Q: A histidine on a target helix sits where the antibody's heavy and light chains meet. What surrounds it? The target is a DUF4180 domain-containing protein from Oceanospirillales, and the binder is an Fv.

Target: MAYQFTITECGDYLKVEVHGSRNTSDVTHESLHMWSTVAKRCKEKNVNLILAVFHLSGMRNIMDTFNIVEGVQEWLWPELAIAYVDMDPQSRKENTIAEQSAMMHGINFRSFISEEDGIHWLTALHSTHRH

Starting design: VH: EVQLVQSGAEVKKPGESLKISCKGSGYKFRGREIGWVRQMPGKGLEWMGMIYIGIGIAYYSEKFKVQVTISADKSISTAYLQWSSLKASDTAMYYCARDPYLDFDDNSYWGQGTLVTVSS VL: DIVMTQTPLSLSVTPGQPASISCRSSQSLDIQDVPPELHWYLQKPGQSPQLLIYEVSKRASGVPDRFSGSGSGTDFTLKISRVEAEDVGVYYCMQLFHLPYTFGQGTKVEIK

Structure prediction before any mutation:
């Protein structure tokens, strides 16, 4: 079963909402495919900020996290910033691991438990370029 | 010029091994998936599988999962399709291709094809 | 596996006339607000396949505007508004929605 996601233009950022289950047969492939779709839309719209709001059930293992981060690093660009919003508190440790792995690969990625905190972080990044 | 260049035609006997290659030129081909497609003589296209070259993870159509091995050497931007023991039914044209969706442009790239002939 | 079924499997067309090829998937390819991962390829005689249409309706670079694609869910259509001699070959639809990716059987287009 593919991930179900939408991409909405929100001015200076794209909002991605993701639904589905990590109990599908291939978390790494589904994630890489989704992120490539999102990145393509950012290029098309000349947008560098992503608010990604996740509603996935199931847990990913640490190897999936490492494979996903390694897989995306070669086609992302330095100005791209990702606010990763996951409101499930049981995912917090895994999201911290994803954040640390992304940092080691030079990916500007931060995890949040609220959409508002993610938006505030993206807004702060955008406002530093205006001045 | 950006292309996928495949190794040359092969004439083999049943039971022999074979490894054919697909070399990408250009920077954006190193970080993307490479797919393999079979076309038997006079027949349609069949997706065999693919590999994410950067992480070395391959995915297969169930039909081909135990018949071939897909691998890559990312240092030379090359994907491989390999048989340990060829059968006459492996006689076909084999293409490598890049998915246009993952290249951030509105085109796809296909190799020129490698004709594999397996006969006694 | 998602099965892709093309109709017709063979099409003989008078030059200058329209042609239409149907592709039906065994399950919906829709993702809300994301274009379906449905592509069309042409394989001209003796050549590698080439992309015509991606994401249902987007023409690939260099493809004439006489080619158009449409559809959603399980039903997709490729149309050629005026068939020319250079359009002969086999047309394939392909889904990239779920592994394994799959092609339709192909539609051979010939000139009468």
């Amino acid at each position: 079963m593919a991930y179900q996601f939408t991409i909405t233009e929100c001015g200076d950022y794209l909002k991605v909402e993701v639904h589905g289950s990590r109990n599908t047969s291939d978390v790494t492939h589904e994630s890489l495919h989704m992120w490539s779709t999102v990145a393509k839309r950012c290029k098309e719209k000349n947008v560098n900020l992503i608010l990604a709001v996740f509603h996935l059930s199931g847990m990913r293992n640490i190897m999936d996290t490492f494979n996903i981060v390694e897989g995306v690093q070669e086609w992302l660009w330095p100005e791209l910033a990702i606010a990763y919003v996951d409101m499930d508190p049981q995912s917090r440790k895994e999201n911290t691991i994803a954040e640390q792995s992304a940092m080691m690969h030079g990916i500007n990625f931060r995890s949040f438990i609220s959409e508002e905190d993610g938006i505030h972080w993206l807004t702060a990044l955008h406002s530093t370029h205006r001045h | 010029e950006v292309q996928l260049v495949q190794s040359g035609a092969e004439v083999k006997k049943p039971g022999e091994s074979l490894k054919i290659s697909c070399k990408g030129s250009g920077y954006k081909f190193r970080g993307r998936e490479i797919g393999w497609v079979r076309q038997m003589p006079g027949k349609g296209l069949e997706w065999m599988g693919m590999i994410y070259i950067g992480i070395g993870i391959a995915y297969y159509s169930e039909k081909f999962k135990v018949q071939v091995t897909i691998s890559a050497d990312k240092s030379i931007s090359t994907a491989y399709l390999q048989w340990s023991s060829l059968k006459a039914s492996d006689t076909a044209m084999y293409y490598c291709a890049r998915d246009p969706y993952l290249d951030f442009d509105d085109n796809s790239y296909w190799g020129q094809g490698t004709l594999v002939t397996v006969s006694s | 596996d998602i099965v892709m079924t093309q109709t017709p499997l063979s099409l003989s067309v008078t030059p200058g006339q329209p042609a239409s090829i149907s592709c039906r998937s065994s399950q919906s390819l829709d993702i809300q607000d994301v274009p379906p991962e449905l592509h069309w390829y042409l394989q001209k005689p003796g050549q590698s396949p080439q992309l015509l249409i991606y994401e249902v309706s987007k023409r690939a670079s260099g493809v004439p505007d006489r080619f158009s694609g449409s559809g959603s869910g399980t039903d997709f259509t490729l149309k050629i508004s005026r068939v020319e001699a250079e359009d002969v070959g086999v047309y394939y639809c392909m889904q990239l929605f779920h592994l394994p990716y799959t092609f339709g059987q192909g539609t051979k287009v010939e000139i009468k």

A: That is H29, touched by heavy Y52, heavy Y59 and light L99. The heavy chain mostly faces helices, while light CDR-L1 reaches the strand at F5 and T6. Binder residues are marked heavy or light, unmarked ones are the target's, and numbering is sequential along each chain. All structures and binding effects here are computed, and would need experiments to confirm them.

Q: Does heavy Y59L/Y101H with light D33Y/V34A cost us anything in binding?

A: Yes, predicted binding falls sharply. Heavy H101 keeps a hydrogen bond to T37 and adds one to H33, and light Y33 settles against F5 and I7. But heavy L59 lacks the tyrosine's hydroxyl and loses D26, which may outweigh those gains. The start remains the working design.

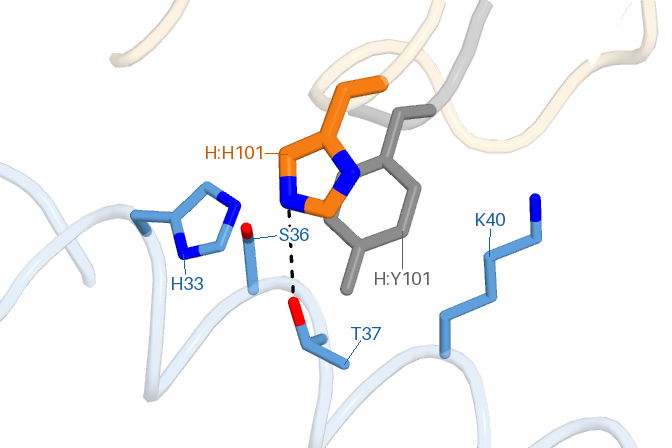
Heavy Y101H near H33, S36, T37 and K40, with the old side chain gray, the new one orange and target residues blue. Throughout, dashed lines are the polar contacts of just the one model drawn; the text follows the consensus of the predictions, so the two can differ.

Q: Compared with the working design, does heavy G54P with light F97L improve binding?

A: No, predicted binding declines steeply, and no reliable pose emerges. Neither original residue makes much contact, so contacts don't explain it. Proline may distort a CDR-H2 shape that glycine allows.

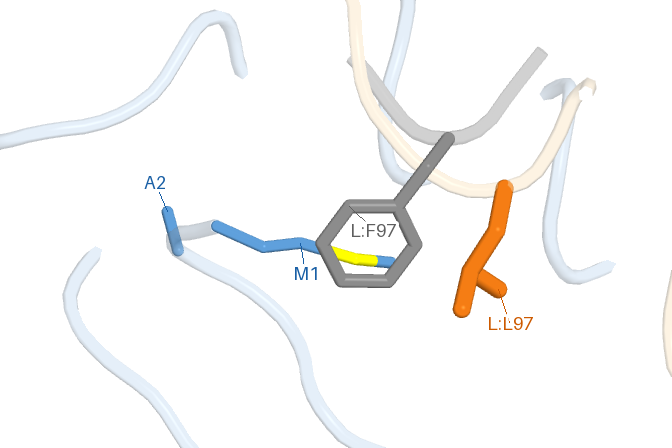
Light F97L beside M1 and A2.

Q: Should I worry that heavy R32I/Y59E might wreck binding?

A: Yes, binding is predicted to worsen. Heavy R32 only grazes W75, but heavy E59 replaces a hydrogen bond to D26 with a neighbouring negative charge, a plausible source of repulsion. The salt bridge from heavy K74 to E70 also goes.

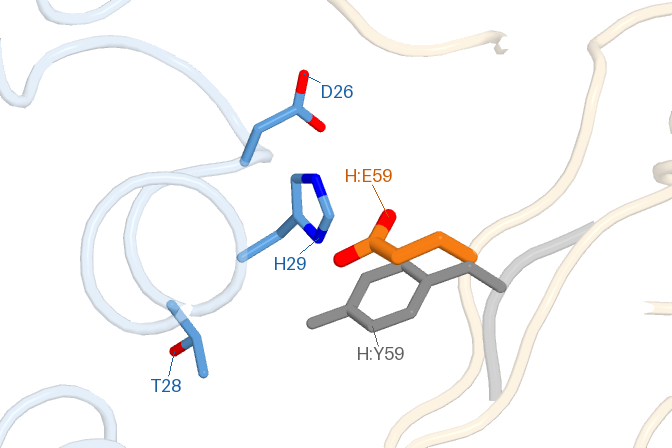
Heavy Y59E with D26, T28 and H29.

Q: Does heavy Y52L with light E37Q make the binder stick better?

A: No, modelled binding is far worse, with no dependable placement. Heavy Y52 and light E37 originally hydrogen-bond to H29 and H33 respectively. Leucine's side chain cannot make such a bond, though either mutation could be responsible.

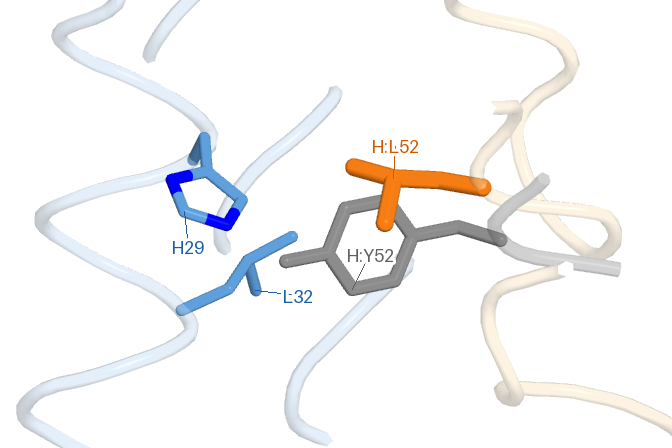
Heavy Y52L beside H29 and L32.

Q: Is binding gained or reduced with heavy G31K/Y101R?

A: Gained, in the prediction, and this becomes the working design. Heavy K31 lies along E74 and hydrogen-bonds to its backbone, where glycine hardly reaches. Heavy R101 trades the tyrosine's bond to T37 for one to S36 and rests against H33. Elsewhere, H33 switches partners from light E37 to the backbone of light L96, and heavy K74 loses E70. Long, flexible hydrogen-bond donors seem to suit these helices, but the credit belongs to the pair.

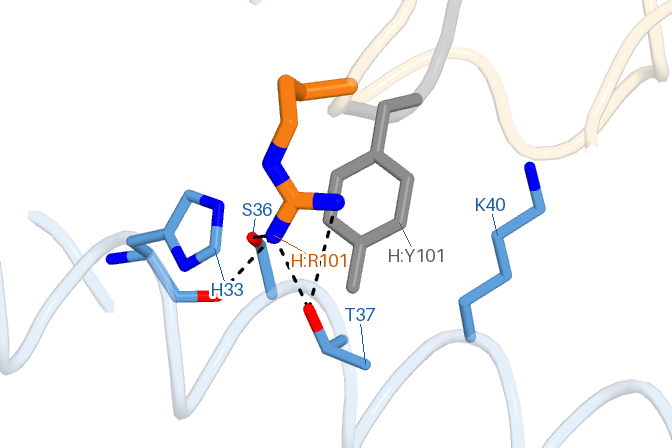
Heavy Y101R among H33, S36, T37 and K40.

Q: Gain, loss or no change from heavy R30S/F104L with light E55G/L99I?

A: A large predicted loss. Light G55 gives up salt bridges to K40 and R41, heavy S30 swaps a salt bridge to E74 for a hydrogen bond, and heavy L104 slips off K40. Light I99 still meets H29. Removing the acid facing that basic patch is one likely contributor.

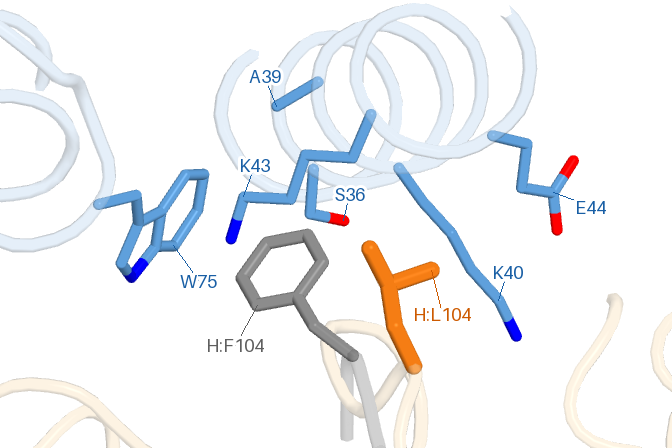
Heavy F104L with S36, A39, K40, K43, E44 and W75.

Q: Does heavy R30H/Y52F with light V34Y/E37H cost us any binding?

A: Yes, a great deal by prediction, and the pose is too uncertain to read. Phenylalanine lacks the hydroxyl that heavy Y52 offers H29, and histidine is a poor substitute for heavy R30's charge beside E74. Either could matter, as could the light mutations.

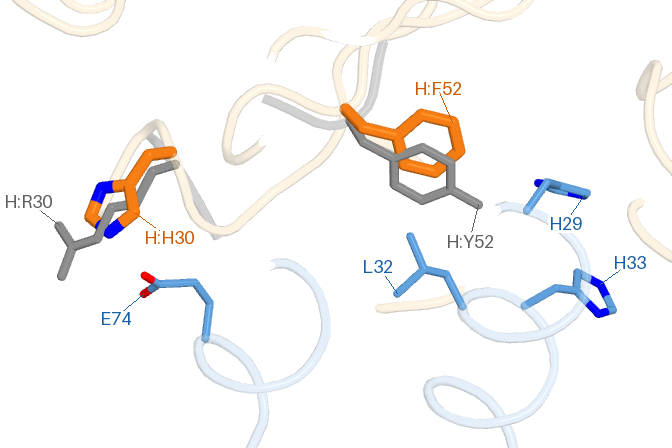
Heavy R30H/Y52F laid onto the earlier design's pose, with H29, L32, H33 and E74.

Q: Against the working design, has binding improved with heavy R30T/R101K/F104L and light F97H?

A: No, computed binding is on a par, so the working design stays. Heavy T30 hydrogen-bonds to E74 while heavy K28 takes over the salt bridge. Heavy L104 touches K40, K43 and E44, whereas heavy K101 and light H97 only brush H33. The bond from heavy R101 to S36 appears dispensable in this combination.

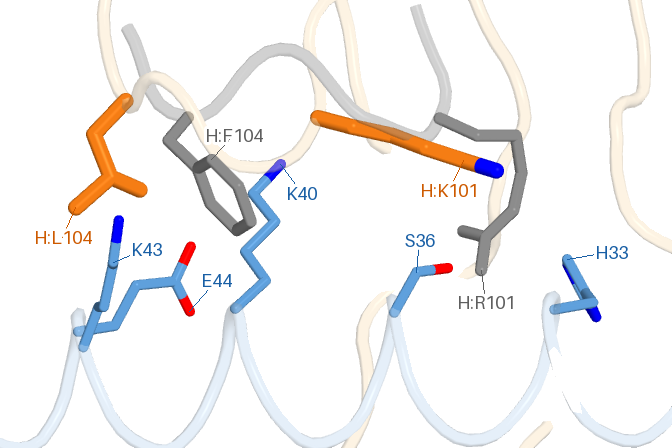
Heavy R101K/F104L near H33, S36, K40, K43 and E44, with the old binder laid onto the new pose.

Q: I'm worried about heavy K31Y/G54N/I55L/L102W. Should I be?

A: Yes, binding is expected to weaken. Heavy Y31 still leans on E74 but loses the bond to its backbone. Heavy L55 adds G71, while heavy N54 and heavy W102 find no new partners. Heavy R101 also loses its bond to S36, so the added bulk may disturb the fit.

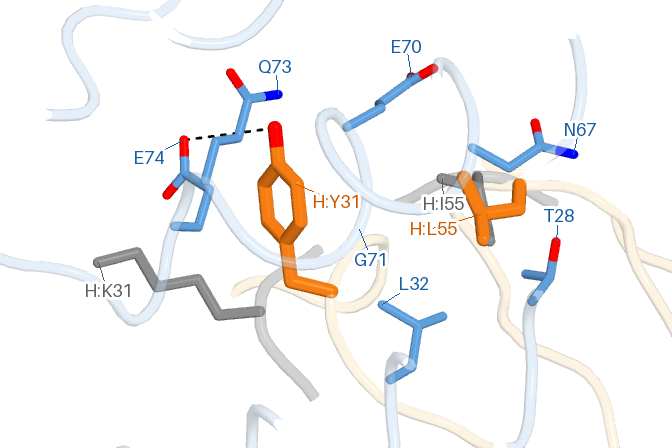
Heavy K31Y/I55L with target residues including N67, E70, G71 and E74.

Q: Would heavy Y52R/I55L/F104M with light L99N make it stick better?

A: No, predicted binding is much worse. Heavy R52 keeps the contacts with H29 and L32, and light N99 stays against H29. However, heavy L55 leaves N67, heavy M104 leaves K43, and heavy R30 and heavy K31 lose contacts with E74. Preserving the bond to H29 is apparently not enough.

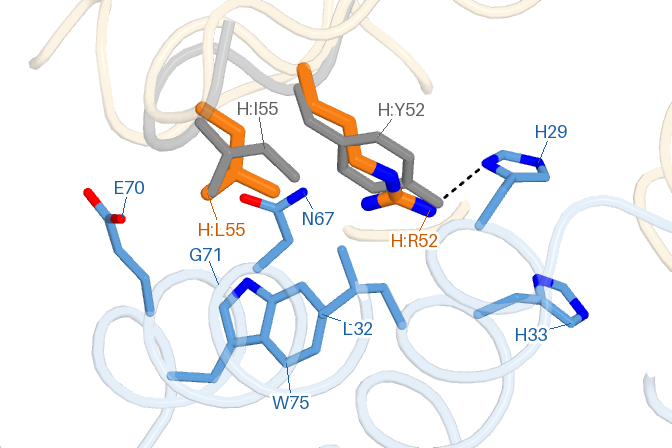
Heavy Y52R/I55L with target residues including H29, L32, N67, E70 and G71.

Q: Is binding gained or reduced by heavy R101Y with light I31F?

A: Greatly reduced, in the model. The restored tyrosine touches H33 without bonding to S36, and light L96 loses its backbone bond to H33. Light F31 adds Q4 to its contact with F5. The reversal may undo part of the earlier gain, but the ring in CDR-L1 could also hurt.

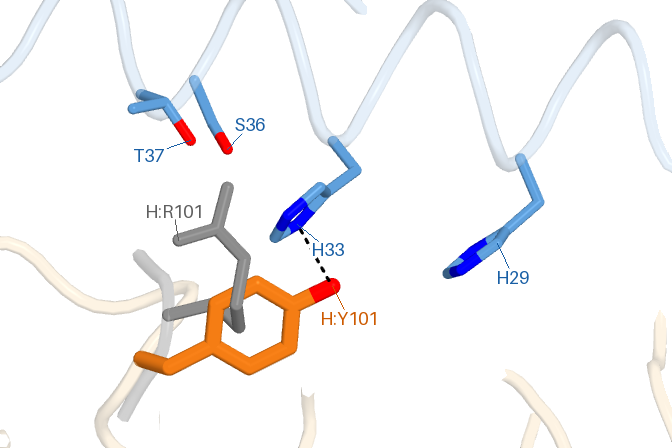
Heavy R101Y beside H29, H33, S36 and T37.

Q: Gain, loss or no change from heavy Y59E/R101I with light I31Y/Q32W?

A: A severe predicted loss, without a trustworthy pose. Heavy E59 would again put an acid near D26, and the side chain of heavy I101 cannot bond to S36. The large light-chain rings might also crowd F5 and T6.

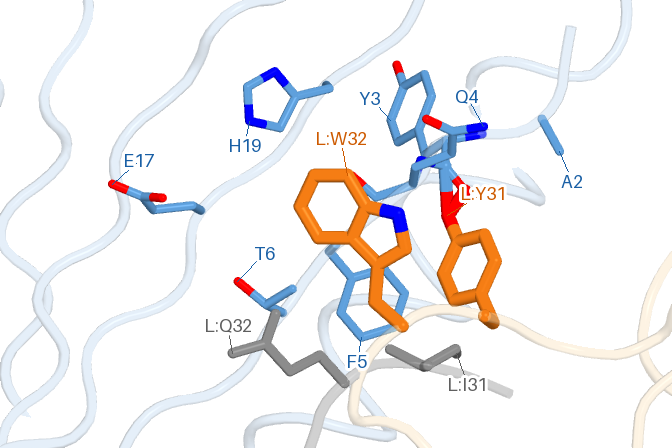
Light I31Y/Q32W with target residues including Y3, Q4, F5 and T6.

Q: Does light I31Q/Q32G cost us anything?

A: No cost; predicted binding roughly holds, and the working design is unchanged. Light Q31 lies against F5 as isoleucine does, while light G32 all but lets go of T6. Neither original side chain seems essential.

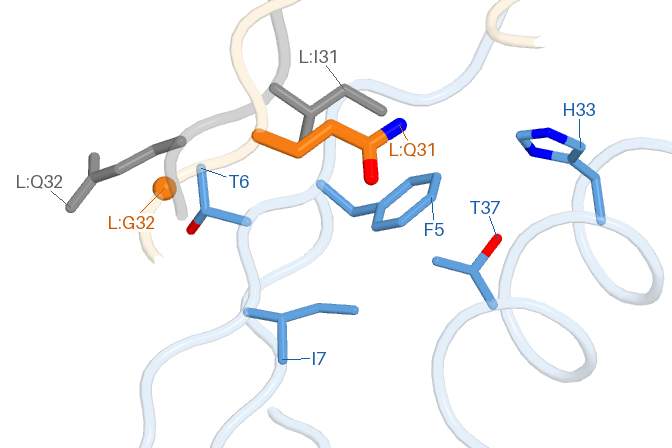
Light I31Q/Q32G with F5, T6, I7, H33 and T37.

Q: Compared with the working design, does light I31Q/Q32G/D33N/H98Q improve binding?

A: Yes, predicted binding improves, and these mutations are carried forward. Light Q31, light N33 and light Q98 hydrogen-bond to the backbones of Y3, I7 and A2 respectively, and the backbones of light D30 and light G32 bond to Q4. Neutral amides can both donate and accept hydrogen bonds, which probably suits exposed backbone. Since light I31Q/Q32G alone changes little in the previous round, adding light D33N/H98Q makes the difference, though it may depend on the other pair.

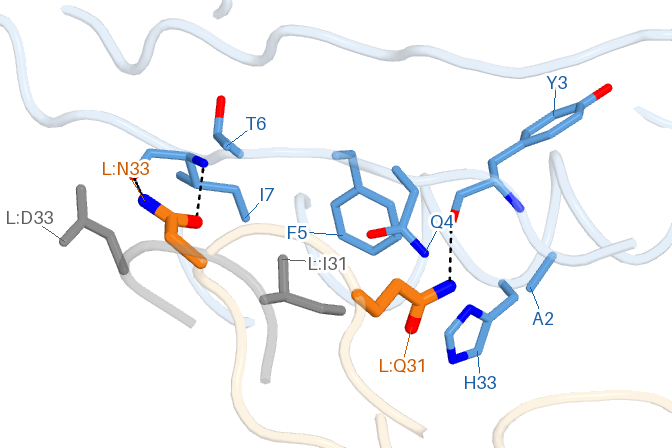
Light I31Q/D33N along A2 to I7, with H33.

Q: Should I worry about heavy F104V with light F97R?

A: No, predicted binding stays about level, and the mutations are not kept. Light R97 bonds to the backbone of Y3 as light Q31 shifts to that of F5. Meanwhile light Q98 loses its bond to A2, heavy K31 loses its bond to E74, and heavy V104 scarcely reaches K40. Gains and losses may cancel.

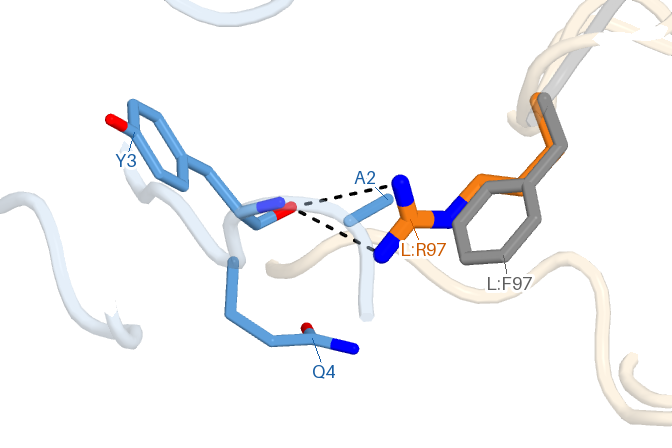
Light F97R beside A2, Y3 and Q4.

Q: Which design comes out best overall?

A: The one with heavy G31K/Y101R and light I31Q/Q32G/D33N/H98Q. It is predicted to bind far better than the start, with a confidently modelled interface.

Final design: VH: EVQLVQSGAEVKKPGESLKISCKGSGYKFRKREIGWVRQMPGKGLEWMGMIYIGIGIAYYSEKFKVQVTISADKSISTAYLQWSSLKASDTAMYYCARDPRLDFDDNSYWGQGTLVTVSS VL: DIVMTQTPLSLSVTPGQPASISCRSSQSLDQGNVPPELHWYLQKPGQSPQLLIYEVSKRASGVPDRFSGSGSGTDFTLKISRVEAEDVGVYYCMQLFQLPYTFGQGTKVEIK

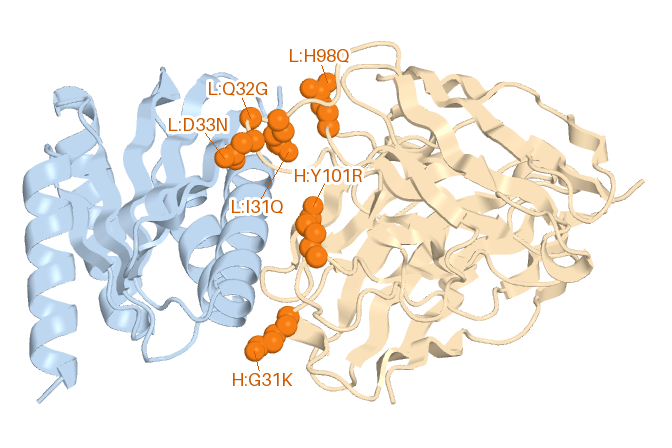
The whole final complex, with the target pale blue, the binder pale orange and side chains that differ from the start as orange spheres.

Q: What does this target want from a binder?

A: Around H29, the predictions favor tyrosines at heavy 52 and heavy 59, with light L99 alongside. Every variant replacing either tyrosine fares worse, though always with other mutations present. They favor long hydrogen-bond donors at heavy 31 and heavy 101, facing E74 and S36, and a positive partner for E74 such as heavy R30. Nonpolar side chains supply the packing: heavy I55 on E70, heavy I57 on N67, heavy L102 on W75 and light V34 on F5 and I7. Heavy 104 can tolerate smaller ones in some combinations.

Along A2 to I7, the predictions favor amides at light 31, light 33 and light 98 that bond to the target's backbone, together with glycine at light 32. More tentatively, they argue against an acid facing D26, proline at heavy 54, large aromatics in CDR-L1, and removing light E55, although its salt bridges are not among the final design's contacts.